Engineer: The target is a peptidase M24 domain-containing protein from Rhizobium sp. Root483D2, possibly just one domain of it: MRNVQNLTGVWEYISVGENPWTKGGIIAHGDLIKVDVGCLMSGYTSDTGRTFVCGTPSTLQASLFAALQTAYDAGLPLLKPGIAMSEVHRVTTEAMGKAGFPGYTRGHFGHGLGAGLGSEEWPFLSRQSDVIIEPGMVLAFETPWYVDGAGGMIIENQLLITADGHEIMNRLPSGLVSL

The starting design is a 94-residue minibinder: RRTFMLKIQIRRTGSRPIVRAAAEALREVEDRVGDDDVVYIELDIPEGIRQESEGFRVPRDATAEDIEDLADRIPDDLTDDEIFAALATLLEPL

Here is the predicted structure of the unmutated complex.
């Protein structure tokens, strides 16, 4: 989605079809559609990632997304006060390995969201981060996957860290949605 | 204060082109980075369903030329982990 007006910042990264690095495209039956969008409103950044399929996903697409969802669901409960950001990274990585994809790793699975000028801000949910999650942090938690021949995929939510857990700020379902 | 996140996605190839891609990305912003700005690199090396990646902070004194010189010094047949270790001699893992 492109915003012609510059009163608020908007970005969008959309891939369509088997090439996960396209910028949009014509949607055909069986295509994955990865959407990663955000905006800057009054100096605060939002960030949301979702995956759709046109029609029925292939067996491969369904298997890859199921693994991604499993890893996301394994890491998500750790996004609470007292947990080191590297622990979220470790658990999410291990969950992908247990789901059959040990060759999937990320430099980070998320980042700060706030009044900064960039789309991704320190701190990072990264392998070596010693940052401890604290109440009031606003974090993106994300699992992007770019598979040539199957498509681009992502699950990404904004989380407000609460006193004993988190609140997911996004309202769209995060699973693979058939269109 | 600005944050520059340099996202690099390069399909698995020789190790020198991968490291040079990081140098090229840094060179494109280097002249615009001020004293209070922060630069990060996220390097993704996809190969089919495999996705090996690592993130780095670029220290204030590290330059694109330093990374290019590193590319010239390394073998072309490093593994992904060895590429990340080579970059970590100049850059700080996230």
């Amino acid at each position: 989605m492109r915003n012609v007006q510059n009163l608020t910042g908007v970005w969008e990264y959309i891939s369509v079809g088997e090439n996960p690095w396209t910028k949009g495209g014509i949607i055909a039956h069986g295509d994955l559609i990865k959407v990663d969008v955000g905006c800057l409103m009054s100096g605060y950044t939002s960030d949301t990632g979702r995956t759709f399929v046109c029609g029925t996903p292939s067996t491969l697409q369904a298997s890859l997304f199921a693994a991604l969802q499993t890893a996301y669901d394994a890491g998500l409960p750790l996004l609470k006060p007292g947990i080191a950001m590297s622990e979220v990274h470790r658990v999410t990585t291990e969950a992908m390995g247990k789901a059959g994809f040990p060759g999937y790793t990320r430099g980070h699975f998320g980042h700060g969201l706030g009044a900064g000028l960039g789309s991704e801000e320190w701190p990072f949910l990264s392998r070596q981060s010693d940052v401890i999650i604290e109440p009031g942090m606003v974090l993106a938690f994300e699992t992007p996957w770019y598979v040539d021949g199957a498509g681009g995929m992502i699950i990404e939510n904004q989380l407000l860290i609460t006193a004993d857990g988190h609140e997911i700020m996004n309202r769209l379902p995060s699973g693979l949605v058939s269109l | 204060r600005r944050t520059f996140m340099l996202k690099i996605q390069i399909r698995r190839t020789g190790s020198r082109p991968i490291v040079r891609a990081a140098a090229e990305a840094l060179r494109e912003v280097e002249d615009r980075v001020g004293d209070d700005d922060v630069v990060y690199i996220e390097l993704d090396i996809p190969e089919g369903i495999r996705q090996e990646s690592e993130g780095f902070r670029v220290p204030r004194d590290a330059t694109a030329e330093d990374i290019e010189d590193l590319a010239d010094r390394i073998p072309d047949d490093l593994t992904d982990d060895e590429i990340f270790a080579a970059l970590a001699t100049l850059l700080e893992p996230l």

Where does it sit?

Analyst: Its three strands meet target strands and loops, including the aromatics W21, F124, W145 and Y146, the G103 to H108 stretch, and the charged E120, E121, R127 and D148. All structures and binding effects here are model predictions, so experiments might show otherwise. Each trial alters the binder and is compared with the parent sequence, the best design so far.

Engineer: Take D to T at position 44, where the strand 2 aspartate forms a salt bridge with target R106. What does that do to the strength of the complex?

Analyst: Nothing notable is predicted, so D44 stays. Threonine only grazes R106, which suggests this bridge is dispensable, perhaps because binder E42 also pairs with that arginine.

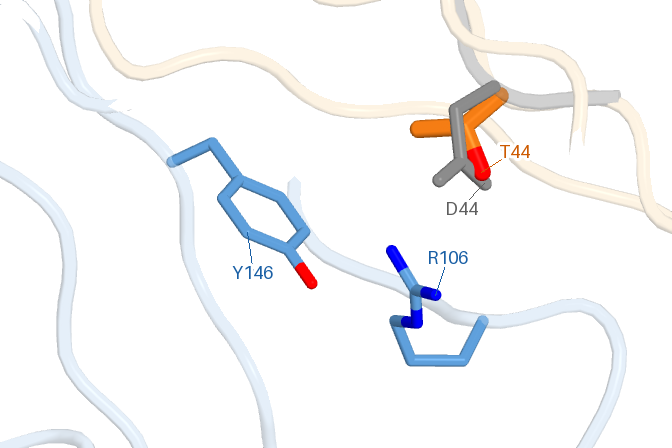
D to T at position 44 near target R106 and Y146, with the old side chain gray, the new one orange and target residues blue. Here and below, any dashes link polar atoms that lie close in one sampled model; the text counts only contacts that most of the models share.

Engineer: R to L at position 1 replaces a loop residue that pairs with target E121. Should I worry about binding?

Analyst: No, the prediction leaves it about unchanged, and R1 stays. Leucine finds no lasting contact. A salt bridge at a presumably mobile chain end may be worth little.

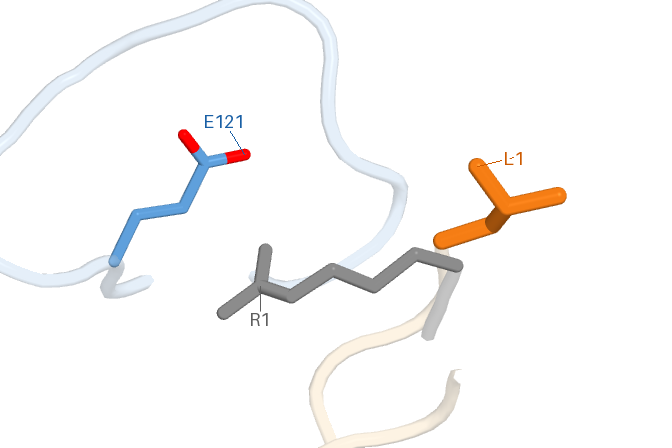
R to L at position 1, with target E121.

Engineer: What would you expect from R to E at position 2 with E to S at position 42? R2, on strand 1, brushes target L117. E42 pairs with target R106 and hydrogen-bonds to H108, though it lies near the like-charged E120.

Analyst: Binding is predicted to be far weaker, and both are dropped. No reliable bound arrangement emerges. Losing the acid beside R106 could be responsible, but so could the charge reversal at position 2.

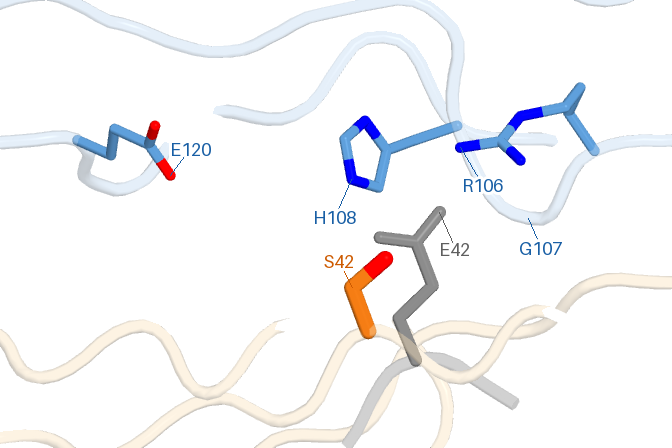
E to S at position 42, with target R106, G107, H108 and E120.

Engineer: Verdict on I to H at position 10 with E to K at position 52? I10, on strand 1, has no stable target contact, and E52, on strand 3, hydrogen-bonds to target T105.

Analyst: Beneficial in the prediction, and both enter the parent sequence. H10 stays off the target and K52 only skims G103 and T105, but binder S53 gains a backbone hydrogen bond with T105. Better strand pairing may help, though neither substitution can be credited alone.

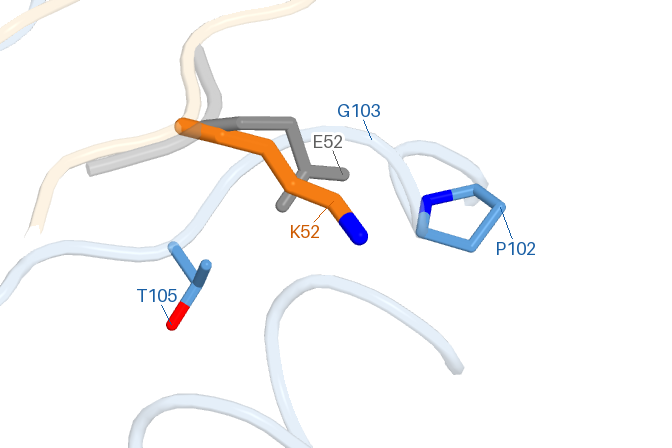
E to K at position 52, with target P102, G103 and T105.

Engineer: The terminal leucine rests on target F124 and bonds to S126 through its backbone. Is L to H at position 94 a weaker or stronger partner?

Analyst: Weaker, as modelled, so L94 stays. Histidine keeps both contacts, so they don't explain the loss. Its polar ring may simply suit F124 less than leucine does.

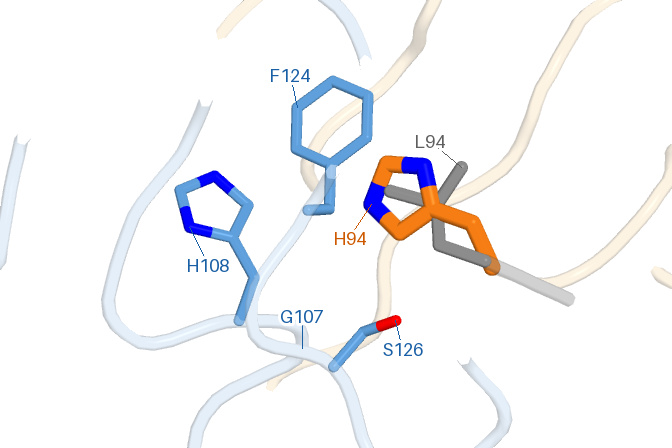
L to H at position 94, with target G107, H108, F124 and S126.

Engineer: Should F to Y at position 4 with P to F at position 46 go forward? F4, on strand 1, grazes target N6, and P46, on strand 2, lies against target W21.

Analyst: Predicted binding is about the same, so they are left out. Y4 has no steady contact, and F46 lies against W21 as proline does. The larger ring reaches no new partner.

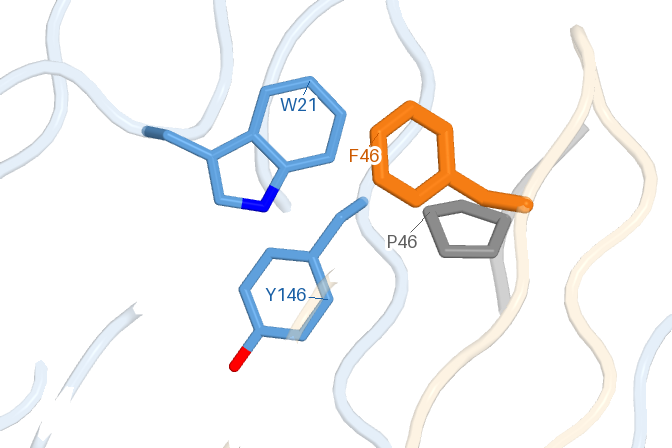
P to F at position 46, with target W21 and Y146.

Engineer: Q51, on strand 3, pairs its backbone with target G103 and T105, lies against W145 and Y146, and hydrogen-bonds to R106 and the Y146 backbone. What does Q to W at position 51 do?

Analyst: Nothing notable to predicted strength, so Q51 stays. Tryptophan keeps the backbone pairing and presses against Y104, R106 and P144 through Y146. That broader packing may offset the lost side-chain hydrogen bonds.

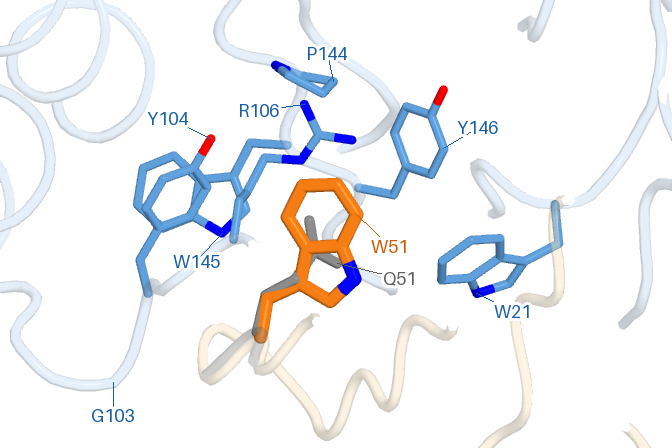
Q to W at position 51, with target W21, G103, Y104, R106, P144, W145 and Y146.

Engineer: On strand 3, K52 skims target G103 and T105, and E54 pairs with target R127. Is K to T at position 52 with E to K at position 54 a risk to binding?

Analyst: Yes, it is predicted to worsen sharply, and both are discarded. The complex has no dependable geometry. Lysine facing R127 would turn attraction into repulsion, a plausible cause, though T52 may contribute.

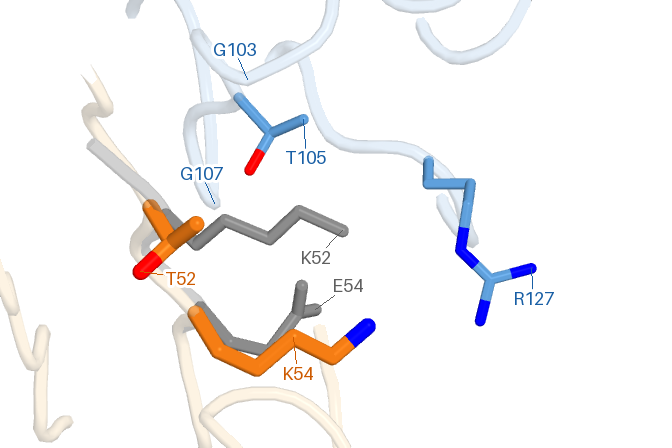
K to T at position 52 and E to K at position 54, with target G103, T105, G107 and R127.

Engineer: What would you expect from F to N at position 4 with M to R at position 5? F4 grazes target N6, while M5 nestles against E120 and F124.

Analyst: They are predicted to weaken binding, so neither is kept. N4 makes no stable contact. R5 pairs with target E121 but gives up methionine's packing, and binder E42 loses its bridge to R106. The new charge pair apparently cannot compensate.

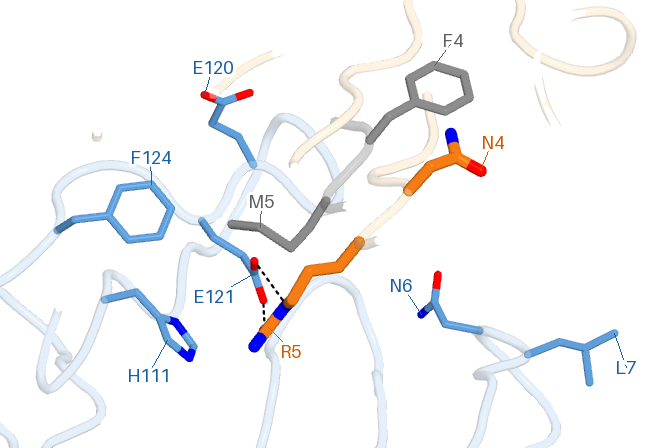
F to N at position 4 and M to R at position 5, with target N6, L7, H111, E120, E121 and F124.

Engineer: Verdict on Q to I at position 51, where glutamine touches target G103, T105, R106, W145 and Y146?

Analyst: Detrimental in the prediction, so Q51 stays. The backbone pairing survives, but isoleucine packs only against Y104. It seems to offer neither glutamine's hydrogen bonds nor tryptophan's reach to W145 and Y146.

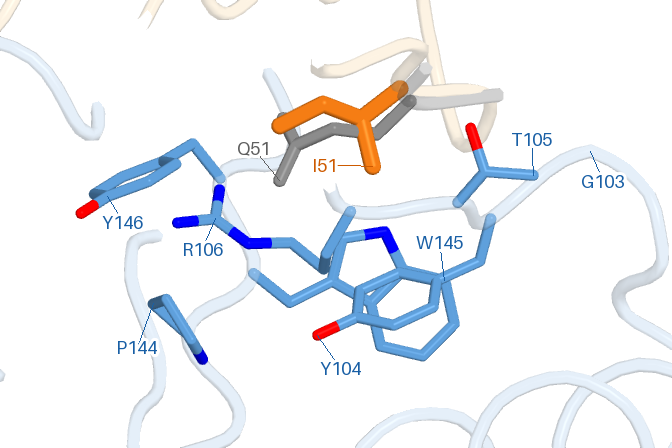
Q to I at position 51, with target G103, Y104, T105, R106, P144, W145 and Y146.

Engineer: T3, on strand 1, now only brushes target N6 and E120, and P46 lies against target W21. Is T to S at position 3 with P to I at position 46 weaker or stronger?

Analyst: Much stronger, as modelled, and both join the parent sequence. S3 hydrogen-bonds to the E120 backbone, and I46 touches both W21 and Y146. Binder R2, Q9 and R11 also settle against target L117, Y146 and W21, respectively. Isoleucine may fit these aromatics well, but serine could share the credit.

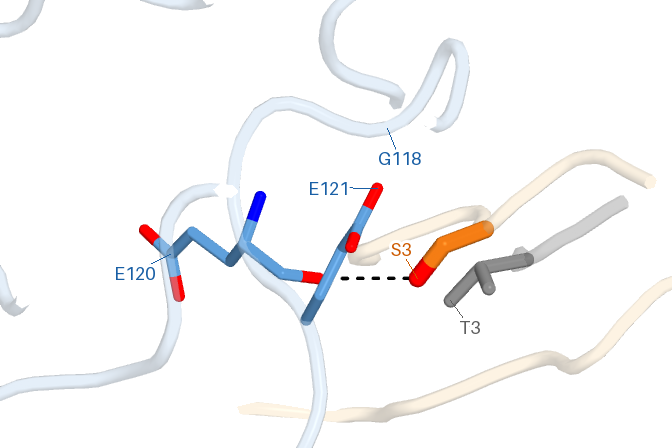
T to S at position 3, with target G118, E120 and E121.

Engineer: Should L to F at position 6 with Y to F at position 40 go forward? L6, on strand 1, grazes target N3, and Y40, on strand 2, rests on target F124.

Analyst: No, they are predicted to undermine binding. F6 brushes N3 and V4, while F40 touches W122 as well as F124. Those added contacts don't account for the decline.

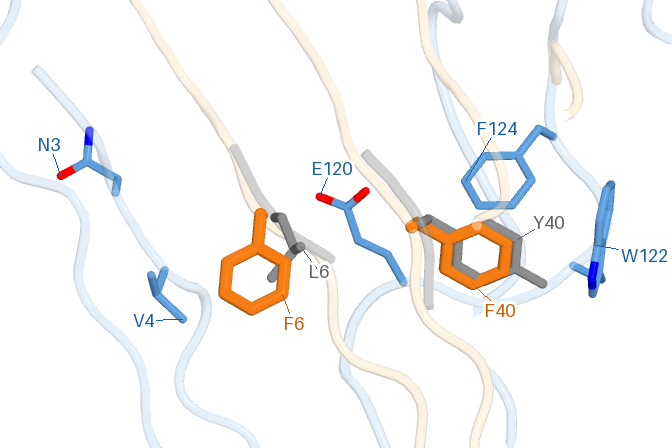
L to F at position 6 and Y to F at position 40, with target N3, V4, E120, W122 and F124.

Engineer: What does K to H at position 52 do, given that lysine just skims target G103 and T105?

Analyst: Nothing notable is predicted, so K52 stays. Histidine skims the same residues, suggesting that lysine's full positive charge is not essential.

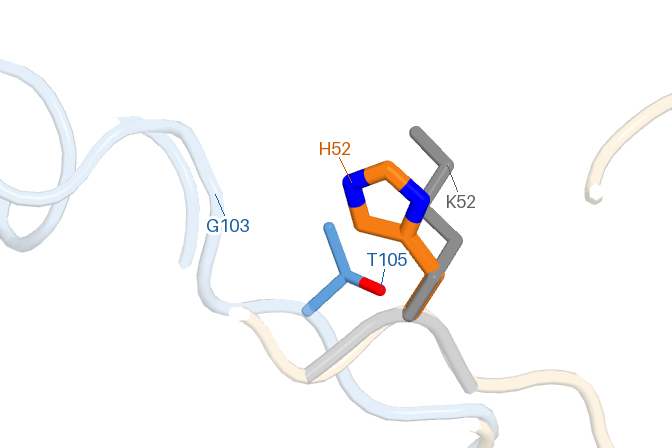
K to H at position 52, with target G103 and T105.

Engineer: R2 lies against target L117, and I46 against W21 and Y146. Should R to D at position 2 with I to Y at position 46 worry me?

Analyst: Yes, binding is predicted to worsen, and both are dropped. D2 scarcely reaches L117. Y46 packs against and hydrogen-bonds to W21 but leaves Y146, as do binder Q9 and D44. Looser packing at either site could be the cause.

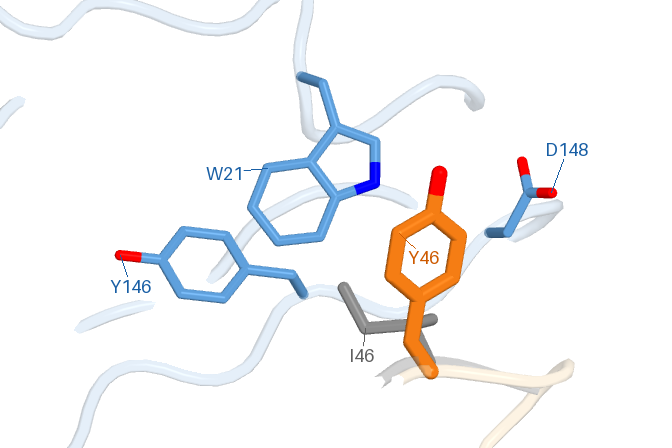
I to Y at position 46, with target W21, Y146 and D148.

Engineer: What would you expect from F to H at position 4 with R to K at position 11? F4 now touches target V4, while R11, on strand 1, lies against target W21 and pairs with D148.

Analyst: Little change in binding is expected, so the parent sequence stands. H4 loses the contact, while K11 preserves both of arginine's. Either long, positive side chain seems adequate there.

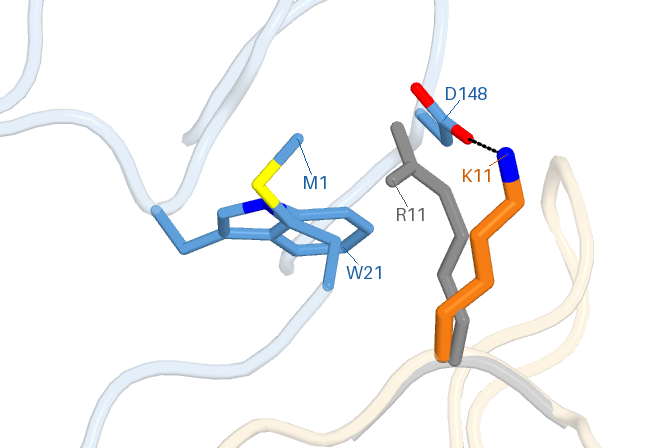
R to K at position 11, with target M1, W21 and D148.

Engineer: Verdict on D to E at position 44? The aspartate pairs with target R106 and now also touches Y146.

Analyst: Detrimental in the prediction, so D44 stays. Glutamate keeps both contacts, but binder G48 loses its backbone bond with target D148, and bonds along strand 3 rearrange. Since threonine is tolerated earlier, length may matter more than charge.

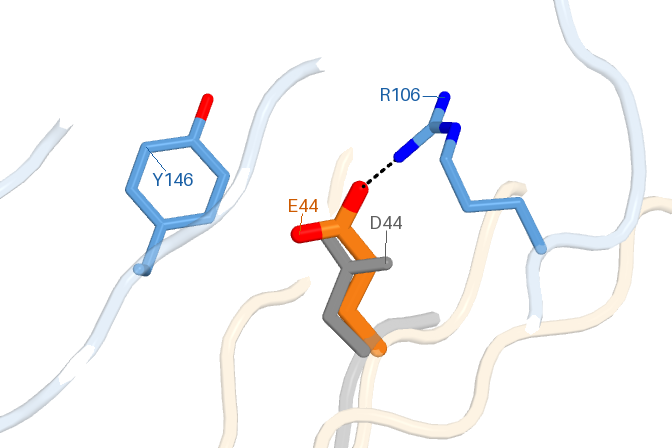
D to E at position 44, with target R106 and Y146.

Engineer: Is Q to N at position 51 with S to Y at position 53 weaker or stronger? Q51 now bonds to target G103, T105, P144 and Y146 and touches Y104 and W145. S53 bonds to T105 and lies against R106.

Analyst: Far weaker, as modelled, and neither is kept. The shorter N51 loses Y104 and P144. Y53 gains G107 and H108, but binder E42 loses its bridge to R106. Reduced reach, crowding by tyrosine, or both may be responsible.

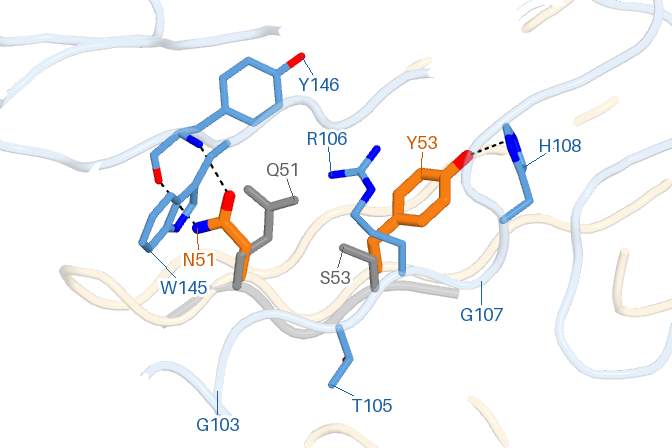
Q to N at position 51 and S to Y at position 53, with target G103, T105, R106, G107, H108, W145 and Y146.

Engineer: Should G to T at position 55 go forward? This strand 3 glycine hardly reaches target G107.

Analyst: Yes, it is predicted to boost binding and enters the parent sequence. Threonine packs against G107 and H108 and hydrogen-bonds to H108. It likely fills unused space, and its branched side chain suits a strand.

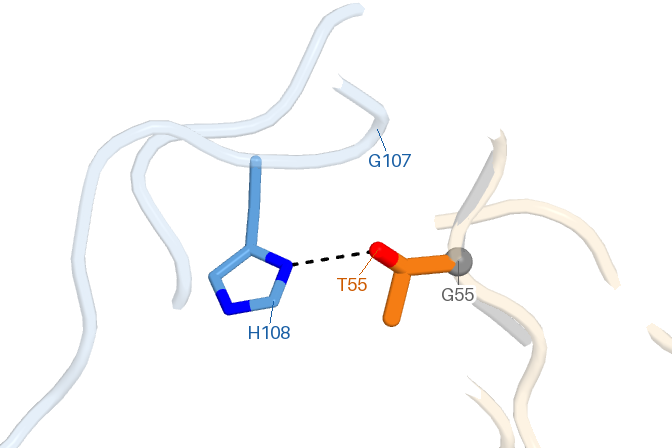
G to T at position 55, with target G107 and H108.

Engineer: Which design is best overall?

Analyst: The one carrying S3, H10, I46, K52 and T55, which has a confidently modelled interface and is predicted to bind far better than the start: RRSFMLKIQHRRTGSRPIVRAAAEALREVEDRVGDDDVVYIELDIIEGIRQKSETFRVPRDATAEDIEDLADRIPDDLTDDEIFAALATLLEPL

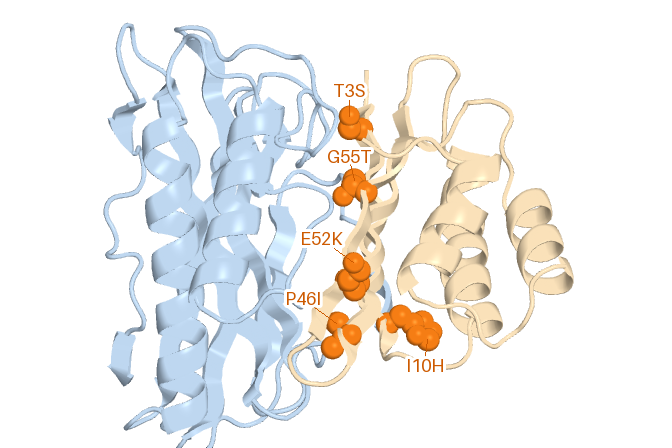
The whole final complex, with the target pale blue, the binder pale orange and side chains that differ from the start as orange spheres.

Engineer: What does this target want from a binder?

Analyst: The predictions favor strand 3 paired along target G103 to G107, with glutamine or tryptophan at binder position 51 reaching W145, and threonine at 55 meeting H108. They favor nonpolar M5 and L94 against target F124, a short side chain at 44, and a long positive one at 11 facing target D148. Support for I46 against target W21 and Y146, small serines at 3 and 53, and acids at 42 and 54 facing target R106 and R127 comes from paired substitutions, so it is less certain.

They disfavor isoleucine at 51, glutamate at 44 and histidine at 94. With the same doubt about pairs, they also point away from acids at 2, arginine at 5, lysine at 54, asparagine at 51 and tyrosine at 46 or 53.